Nanobody mutants against Tripartite motif containing 2

The target was Tripartite motif containing 2 from Boreoeutheria, possibly a single domain of it: SKKKGLSAEEKRTRMMEIFFETKDVFQLKDMEKIAPKEKGITAMSVKDVLQSLVDDGMVDCERIGTSNYYWAFPSKALHVRKRKVEVLESQLSEGNQKYANLQKNIEKAKIGRHETVKQIK

The starting nanobody, numbered sequentially along its chain, was: QVQLVESGGGLVQAGGSLRLSCAASGSSIKFYTLGWYRQAPGKQREVVATSDFRGITNYADSVKGRFTISRDNDKNTVDLQMNNLKPEDTADYYCRADKVLHPRSGEYYWGQGTQVTVSS

Predicted complex (target, then binder):
């Protein structure tokens, strides 16, 4: 059933919760133990979920000896996301303003085209 | 399981410099966030500087450009170089270590503190 499994994005969100709640550095094997127990993320999917978060810059990874270590601290990771959201919001606001101005000019042109309002009555 | 001992405090004139040192024993500080905190008489303890396990540092606005935190995982120490000291820097200074390697989330340790007095 579709309701029995977590989506990829739900797994990513729940994995970030582990990092934010604990503020710990994890080895892969330790995340494979805690993620199923605490957040319902199957152990088999942990490596792929972690890698997707590393690829997006939300989780840092470093190889020390033969082991990979993963971490995300709330202030740093949140700051990165907040800055991205702020930039996107600014771009959207600028675009919306340009769109509104263009629509205003289009409406002015339409009104000037036909000024025979009184014949409608 | 980590014991922290600060040293290097004392009396110094405004504009002077002082270097605080925090020696850790019992366990390696490798996977700890390290910090220096201070508490002036009658005030709340505040963060001065932090260094995460990779060596990424953060500073309170009031000390940026004047103070430098440095960690040495081999010597098991974290130091605070304080330059251009001001009377408002007068406080008890404390070393703190927060464990970050799973599974012991929330584990932390304080040192006993060292007094810094900056005279005008």
């Amino acid at each position: 059933s579709k309701k029995k499994g977590l989506s990829a994005e739900e797994k990513r969100t729940r994995m970030m919760e582990i990092f934010f709640e604990t503020k710990d550095v994890f080895q892969l094997k330790d995340m494979e133990k805690i993620a199923p127990k605490e957040k319902g993320i199957t152990a088999m999917s942990v490596k792929d979920v972690l890698q997707s978060l590393v690829d997006d810059g939300m989780v840092d990874c470093e190889r020390i000896g033969t082991s990979n270590y993963y971490w995300a601290f709330p202030s740093k990771a949140l700051h990165v996301r907040k800055r991205k959201v702020e930039v996107l919001e600014s771009q959207l606001s600028e675009g919306n303003q340009k769109y509104a101005n263009l629509q205003k000019n289009i409406e002015k042109a339409k009104i000037g085209r036909h000024e025979t309002v009184k014949q409608i009555k | 399981q980590v014991q922290l001992v600060e040293s290097g405090g004392g009396l110094v004139q405004a504009g002077g410099s002082l270097r605080l040192s925090c020696a850790a024993s019992g366990s390696s500080i490798k996977f700890y966030t390290l910090g220096w905190y201070r508490q002036a008489p009658g005030k709340q303890r505040e963060v001065v500087a932090t260094s995460d396990f990779r060596g990424i540092t953060n500073y309170a606005d009031s000390v940026k450009g004047r103070f430098t935190i440095s960690r040495d995982n081999d010597k098991n120490t974290v130091d605070l170089q304080m330059n251009n000291l001001k009377p408002e820097d007068t406080a008890d200074y404390y070393c703190r270590a927060d464990k970050v390697l799973h599974p012991r989330s929330g584990e932390y340790y304080w040192g006993q503190g060292t007094q810094v007095t900056v005279s005008s």

Every structure and binding outcome described here was computed, and none was measured.

Arg54→Phe, in the nanobody's CDR2, was predicted to diminish binding and was not kept. The arginine had rested against target Trp71, close to the like charge of target Lys76. Phenylalanine removed that possible repulsion, but the mutant could not be placed reliably on the target, so its contacts offered no explanation.

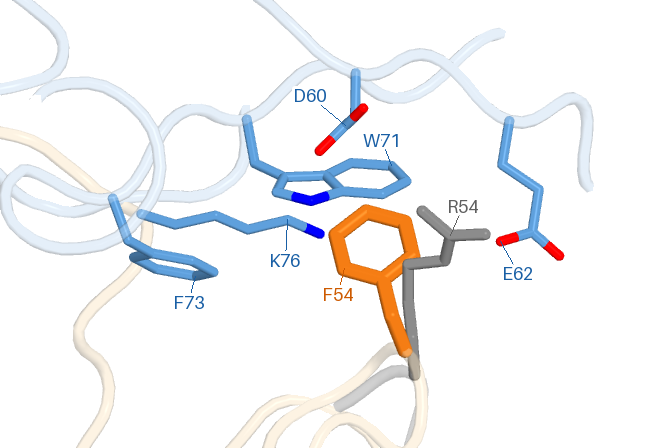
Arg54→Phe overlaid on the earlier pose, with the old side chain gray, the new one orange, and target Asp60, Glu62, Trp71, Phe73 and Lys76 blue. Each close-up shows one of several predicted models, with close polar atoms joined by dashes; a bond that most other predictions lack is treated as absent in the text.

With Asp98→Gly/Arg104→Ser in CDR3, the modelled interface deteriorated sharply, and the starting sequence stayed. Binder Asp98 had made no steady contact, and Arg104 had only grazed target Asp24. Such slight involvement did not explain why the mutant lacked a dependable binding mode.

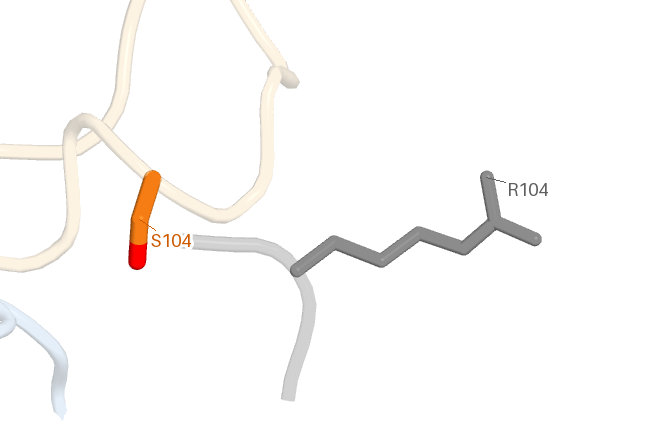
Arg104→Ser overlaid on the earlier pose, with no target residue near enough to draw.

Lys30→Arg, in CDR1, was predicted to boost binding greatly, and this mutant became the best design so far. Lysine had only brushed target Ile64, whereas arginine formed a salt bridge with Glu62 on a target strand. Its longer reach and broad guanidinium group probably suited that carboxylate better. The gain came even though binder Arg54 lost its packing against target Trp71.

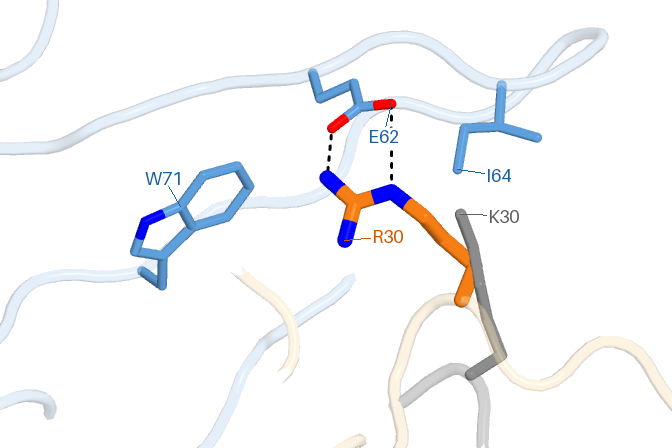
Lys30→Arg with target Glu62, Ile64 and Trp71.

Phe31→Tyr, made in CDR1 with Arg30 carried forward, was predicted to be very harmful and was dropped. The phenylalanine had lain against target Val25, Ile64 and Tyr69, while the mutant had no trustworthy placement. Tyrosine adds only a hydroxyl, which suggested that this largely hydrophobic patch lacked either room or a hydrogen-bond partner for it.

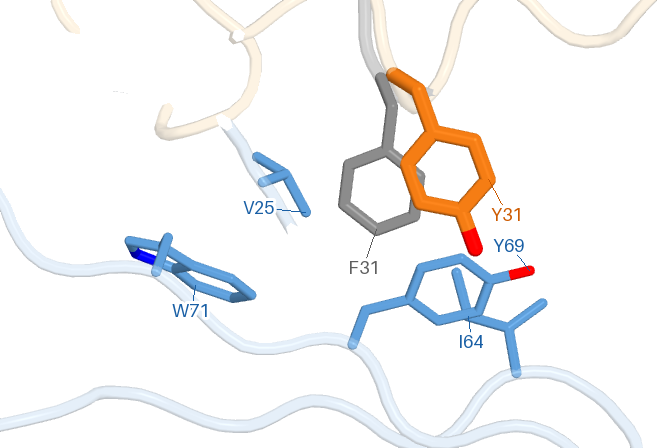
Phe31→Tyr overlaid on the earlier pose, with target Val25, Ile64, Tyr69 and Trp71.

Arg30→Tyr/His102→Leu, spanning CDR1 and CDR3, was predicted to diminish binding severely and was discarded. Binder Arg30 had paired with target Glu62. Binder His102 had hydrogen-bonded to target Asp24, packed against Asp24 and Phe26, and bonded backbone to backbone with Val25. No reliable complex emerged. Tyrosine lacks the charge for the salt bridge and leucine's side chain cannot hydrogen-bond, so either could have been responsible.

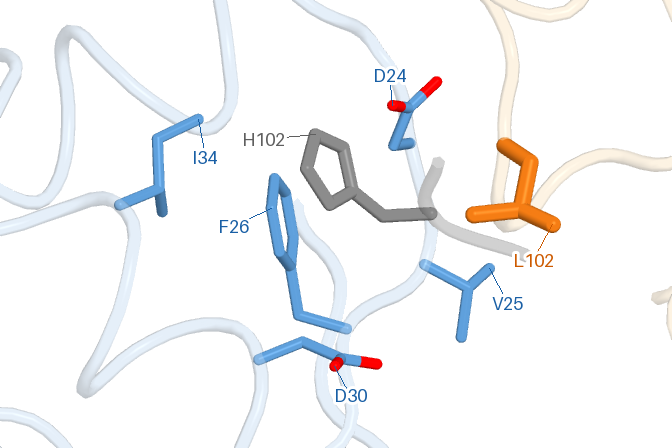
His102→Leu overlaid on the earlier pose, with target Asp24, Val25, Phe26, Asp30 and Ile34.

Under Phe31→Tyr/Arg104→Lys, the modelled interface deteriorated badly, and the best design so far was unchanged. The nanobody's position became uncertain. Binder Arg104 had held no steady contact and lysine preserved its charge, so the likelier cause was the tyrosine, which had already done comparable damage alone.

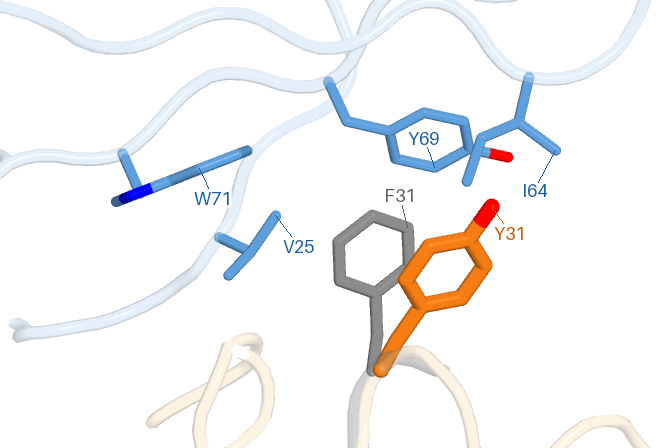
Phe31→Tyr from the double mutant, overlaid on the earlier pose beside target Val25, Ile64, Tyr69 and Trp71.

Phe53→Tyr/His102→Gly, in CDR2 and CDR3, was predicted to be strongly harmful and was set aside. Binder Phe53 had nestled against target Val25, Trp71 and Phe73, a nonpolar surface where a hydroxyl may have been unwelcome. Glycine also removed the ring that had met target Asp24 and Phe26. The mutant gave no convincing arrangement, and the two effects could not be separated.

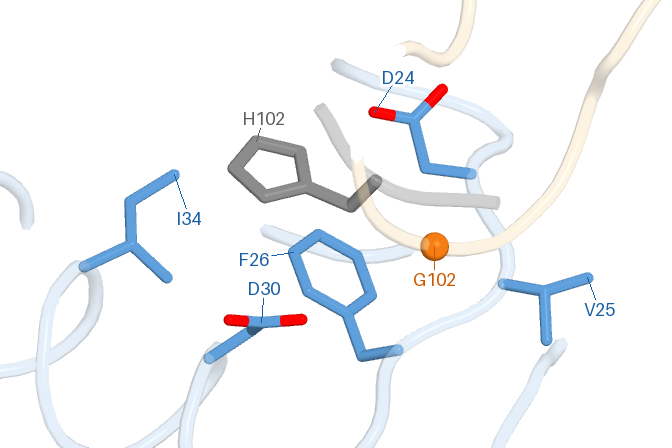
His102→Gly overlaid on the earlier pose, with target Asp24, Val25, Phe26, Asp30 and Ile34.

Arg30→Val/Ile56→Met, in CDR1 and CDR2, was predicted to diminish binding greatly and was not retained. Its placement was unreliable. Valine is short and uncharged and could not replace the salt bridge to target Glu62. As binder Ile56 had made no steady contact, that loss was the more plausible cause, although neither mutation was tested alone.

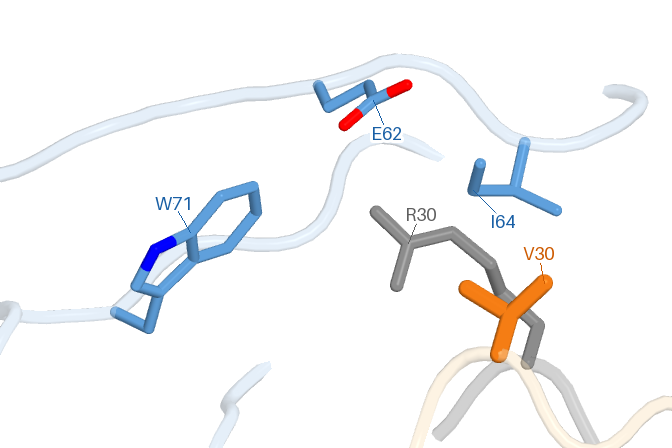
Arg30→Val with target Glu62, Ile64 and Trp71.

The CDR3 pair Val100→Pro/Arg104→Ile made the modelled interface deteriorate severely and was rejected. Binder Val100 had shared a main-chain hydrogen bond with target Val25, while Arg104 had no regular partner. Proline lacks an amide hydrogen and restricts the backbone, so it may have disrupted that pairing. With two mutations and no dependable pose, this remained an inference.

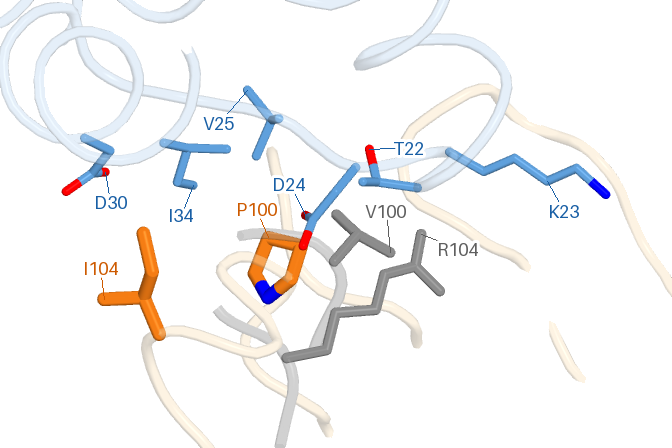
Val100→Pro/Arg104→Ile with target Thr22, Lys23, Asp24, Val25, Asp30 and Ile34.

Phe31→Val was predicted to be very harmful and went no further. The mutant found no well-defined position on the target. Valine kept the site hydrophobic, but its short, branched side chain probably could not span target Val25, Ile64 and Tyr69 as the phenyl ring had.

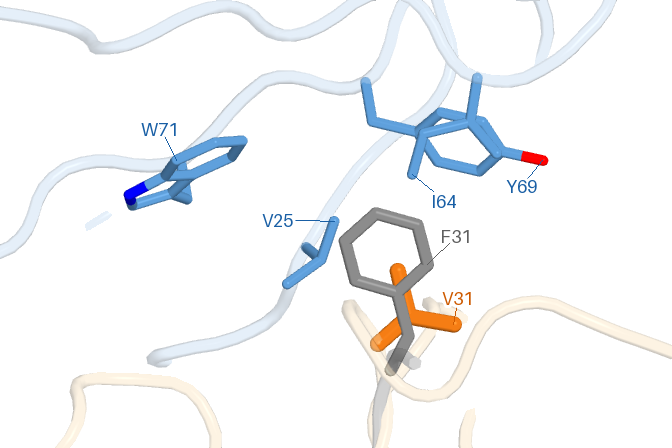
Phe31→Val with target Val25, Ile64, Tyr69 and Trp71.

Ile56→Asp, in CDR2, was predicted to be harmless, but it brought no clear gain and was not adopted. Neither side chain made a steady contact with the target, which probably explained why exchanging a hydrophobic residue for an acidic one mattered so little.

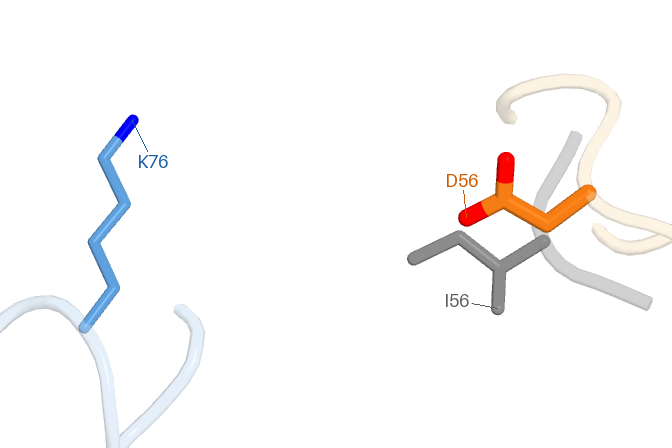
Ile56→Asp with target Lys76.

With Phe31→Leu, the modelled interface deteriorated greatly, so phenylalanine stayed. Leucine still touched target Ile64 and Tyr69 but lost Val25, and the nanobody shifted. Binder Arg30 gained packing against target Ile64, and binder Arg54 gained a salt bridge with target Asp60 and contact with Trp71. These additions did not compensate, suggesting that coverage of the whole patch by a flat ring mattered more.

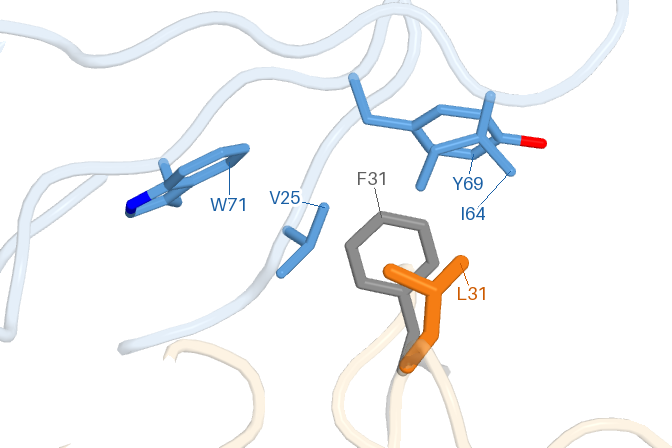
Phe31→Leu with target Val25, Ile64, Tyr69 and Trp71.

Leu101→Phe, in CDR3, was predicted to diminish binding sharply and was dropped. Phenylalanine met target Val25 and Tyr69 just as leucine had, and binder Arg30 added packing against target Glu62 and Ile64. The contacts therefore did not explain the loss, though the larger, stiffer ring may have fitted less comfortably.

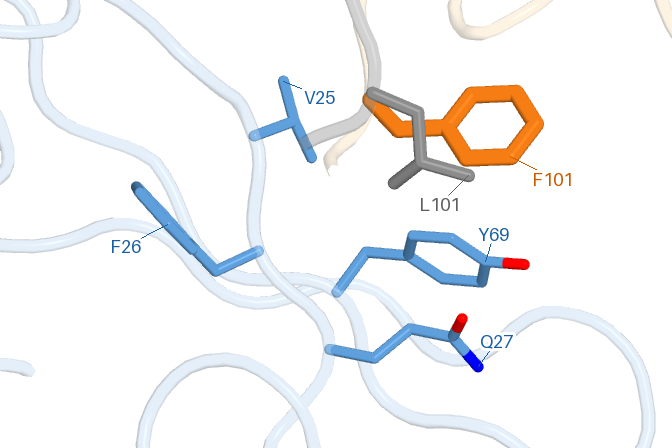
Leu101→Phe with target Val25, Phe26, Gln27 and Tyr69.

Ile56→Trp/His102→Arg was predicted to be harmful and was not carried forward. The tryptophan reached target Lys76, where isoleucine had no steady partner. The arginine kept the packing against target Asp24 and Phe26 and the backbone bond to Val25, and replaced the hydrogen bond to Asp24 with a salt bridge. The nanobody also moved, perhaps to accommodate the bulkier side chains, but neither mutation could be blamed individually.

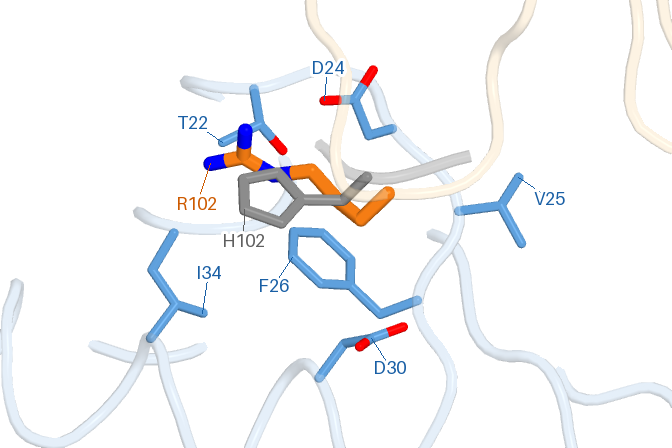
His102→Arg with the earlier binder overlaid on the new pose, beside target Thr22, Asp24, Val25, Phe26, Asp30 and Ile34.

When Asp98→Gly/Arg104→Ser was made on the Arg30 background, the modelled interface improved, and the mutant became the best design so far. Binder position 98 made no steady contact before or after. Ser104, unlike the arginine, hydrogen-bonded to target Asp24, including through a backbone bond, perhaps because a small polar residue could approach that loop closely. Glycine may have helped CDR3 bend, but the mutations were never separated. The same pair had been predicted to be very harmful with Lys30, so its benefit apparently depended on Arg30 anchoring the nanobody.

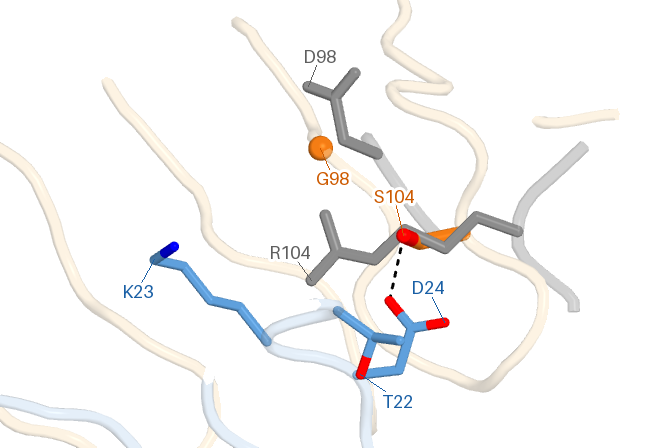
Asp98→Gly/Arg104→Ser with target Thr22, Lys23 and Asp24.

The best design overall carried Lys30→Arg/Asp98→Gly/Arg104→Ser. It was predicted to bind far better than the starting nanobody, with moderate confidence in its modelled interface. Its sequence was: QVQLVESGGGLVQAGGSLRLSCAASGSSIRFYTLGWYRQAPGKQREVVATSDFRGITNYADSVKGRFTISRDNDKNTVDLQMNNLKPEDTADYYCRAGKVLHPSSGEYYWGQGTQVTVSS

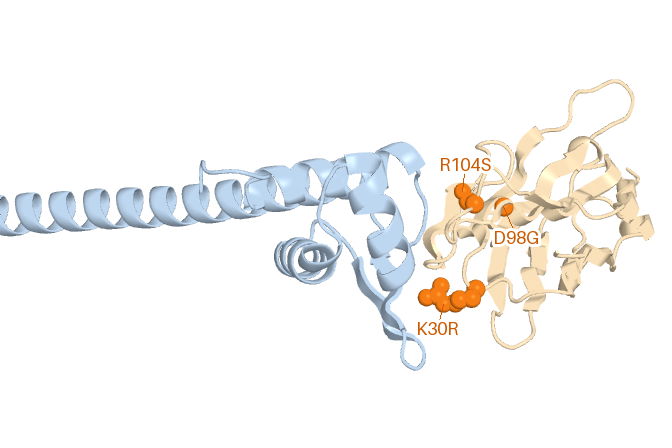
The whole final complex, with the target pale blue, the binder pale orange and the side chains that differ from the start as orange spheres.

The predictions favored a binder that covered target Val25, Ile64, Tyr69, Trp71 and Phe73 with closely fitted nonpolar side chains, supplied here by Phe31, Phe53 and Leu101. Shape appeared to matter as much as hydrophobicity: tyrosine, valine and leucine at binder position 31 and phenylalanine at 101 were all strongly disfavored. Beside this patch, the predictions favored binder Arg30 for its salt bridge to target Glu62, and arginine over phenylalanine at 54, which in the final design lay against target Trp71 and Phe73.

Along the target loop from Asp24 to Phe26, the favored CDR3 bonded to Val25 through the backbones of Val100 and His102 and offered His102 and Ser104 as polar partners for Asp24. Ser104 was tested only with Gly98, and that pair helped only once Arg30 was present. Replacing binder Phe53, Val100 or His102 looked best avoided, although that evidence came entirely from double mutants, while position 56 tolerated aspartate. Extra contacts gained through bulkier residues or a shifted pose were no guarantee of better predicted binding.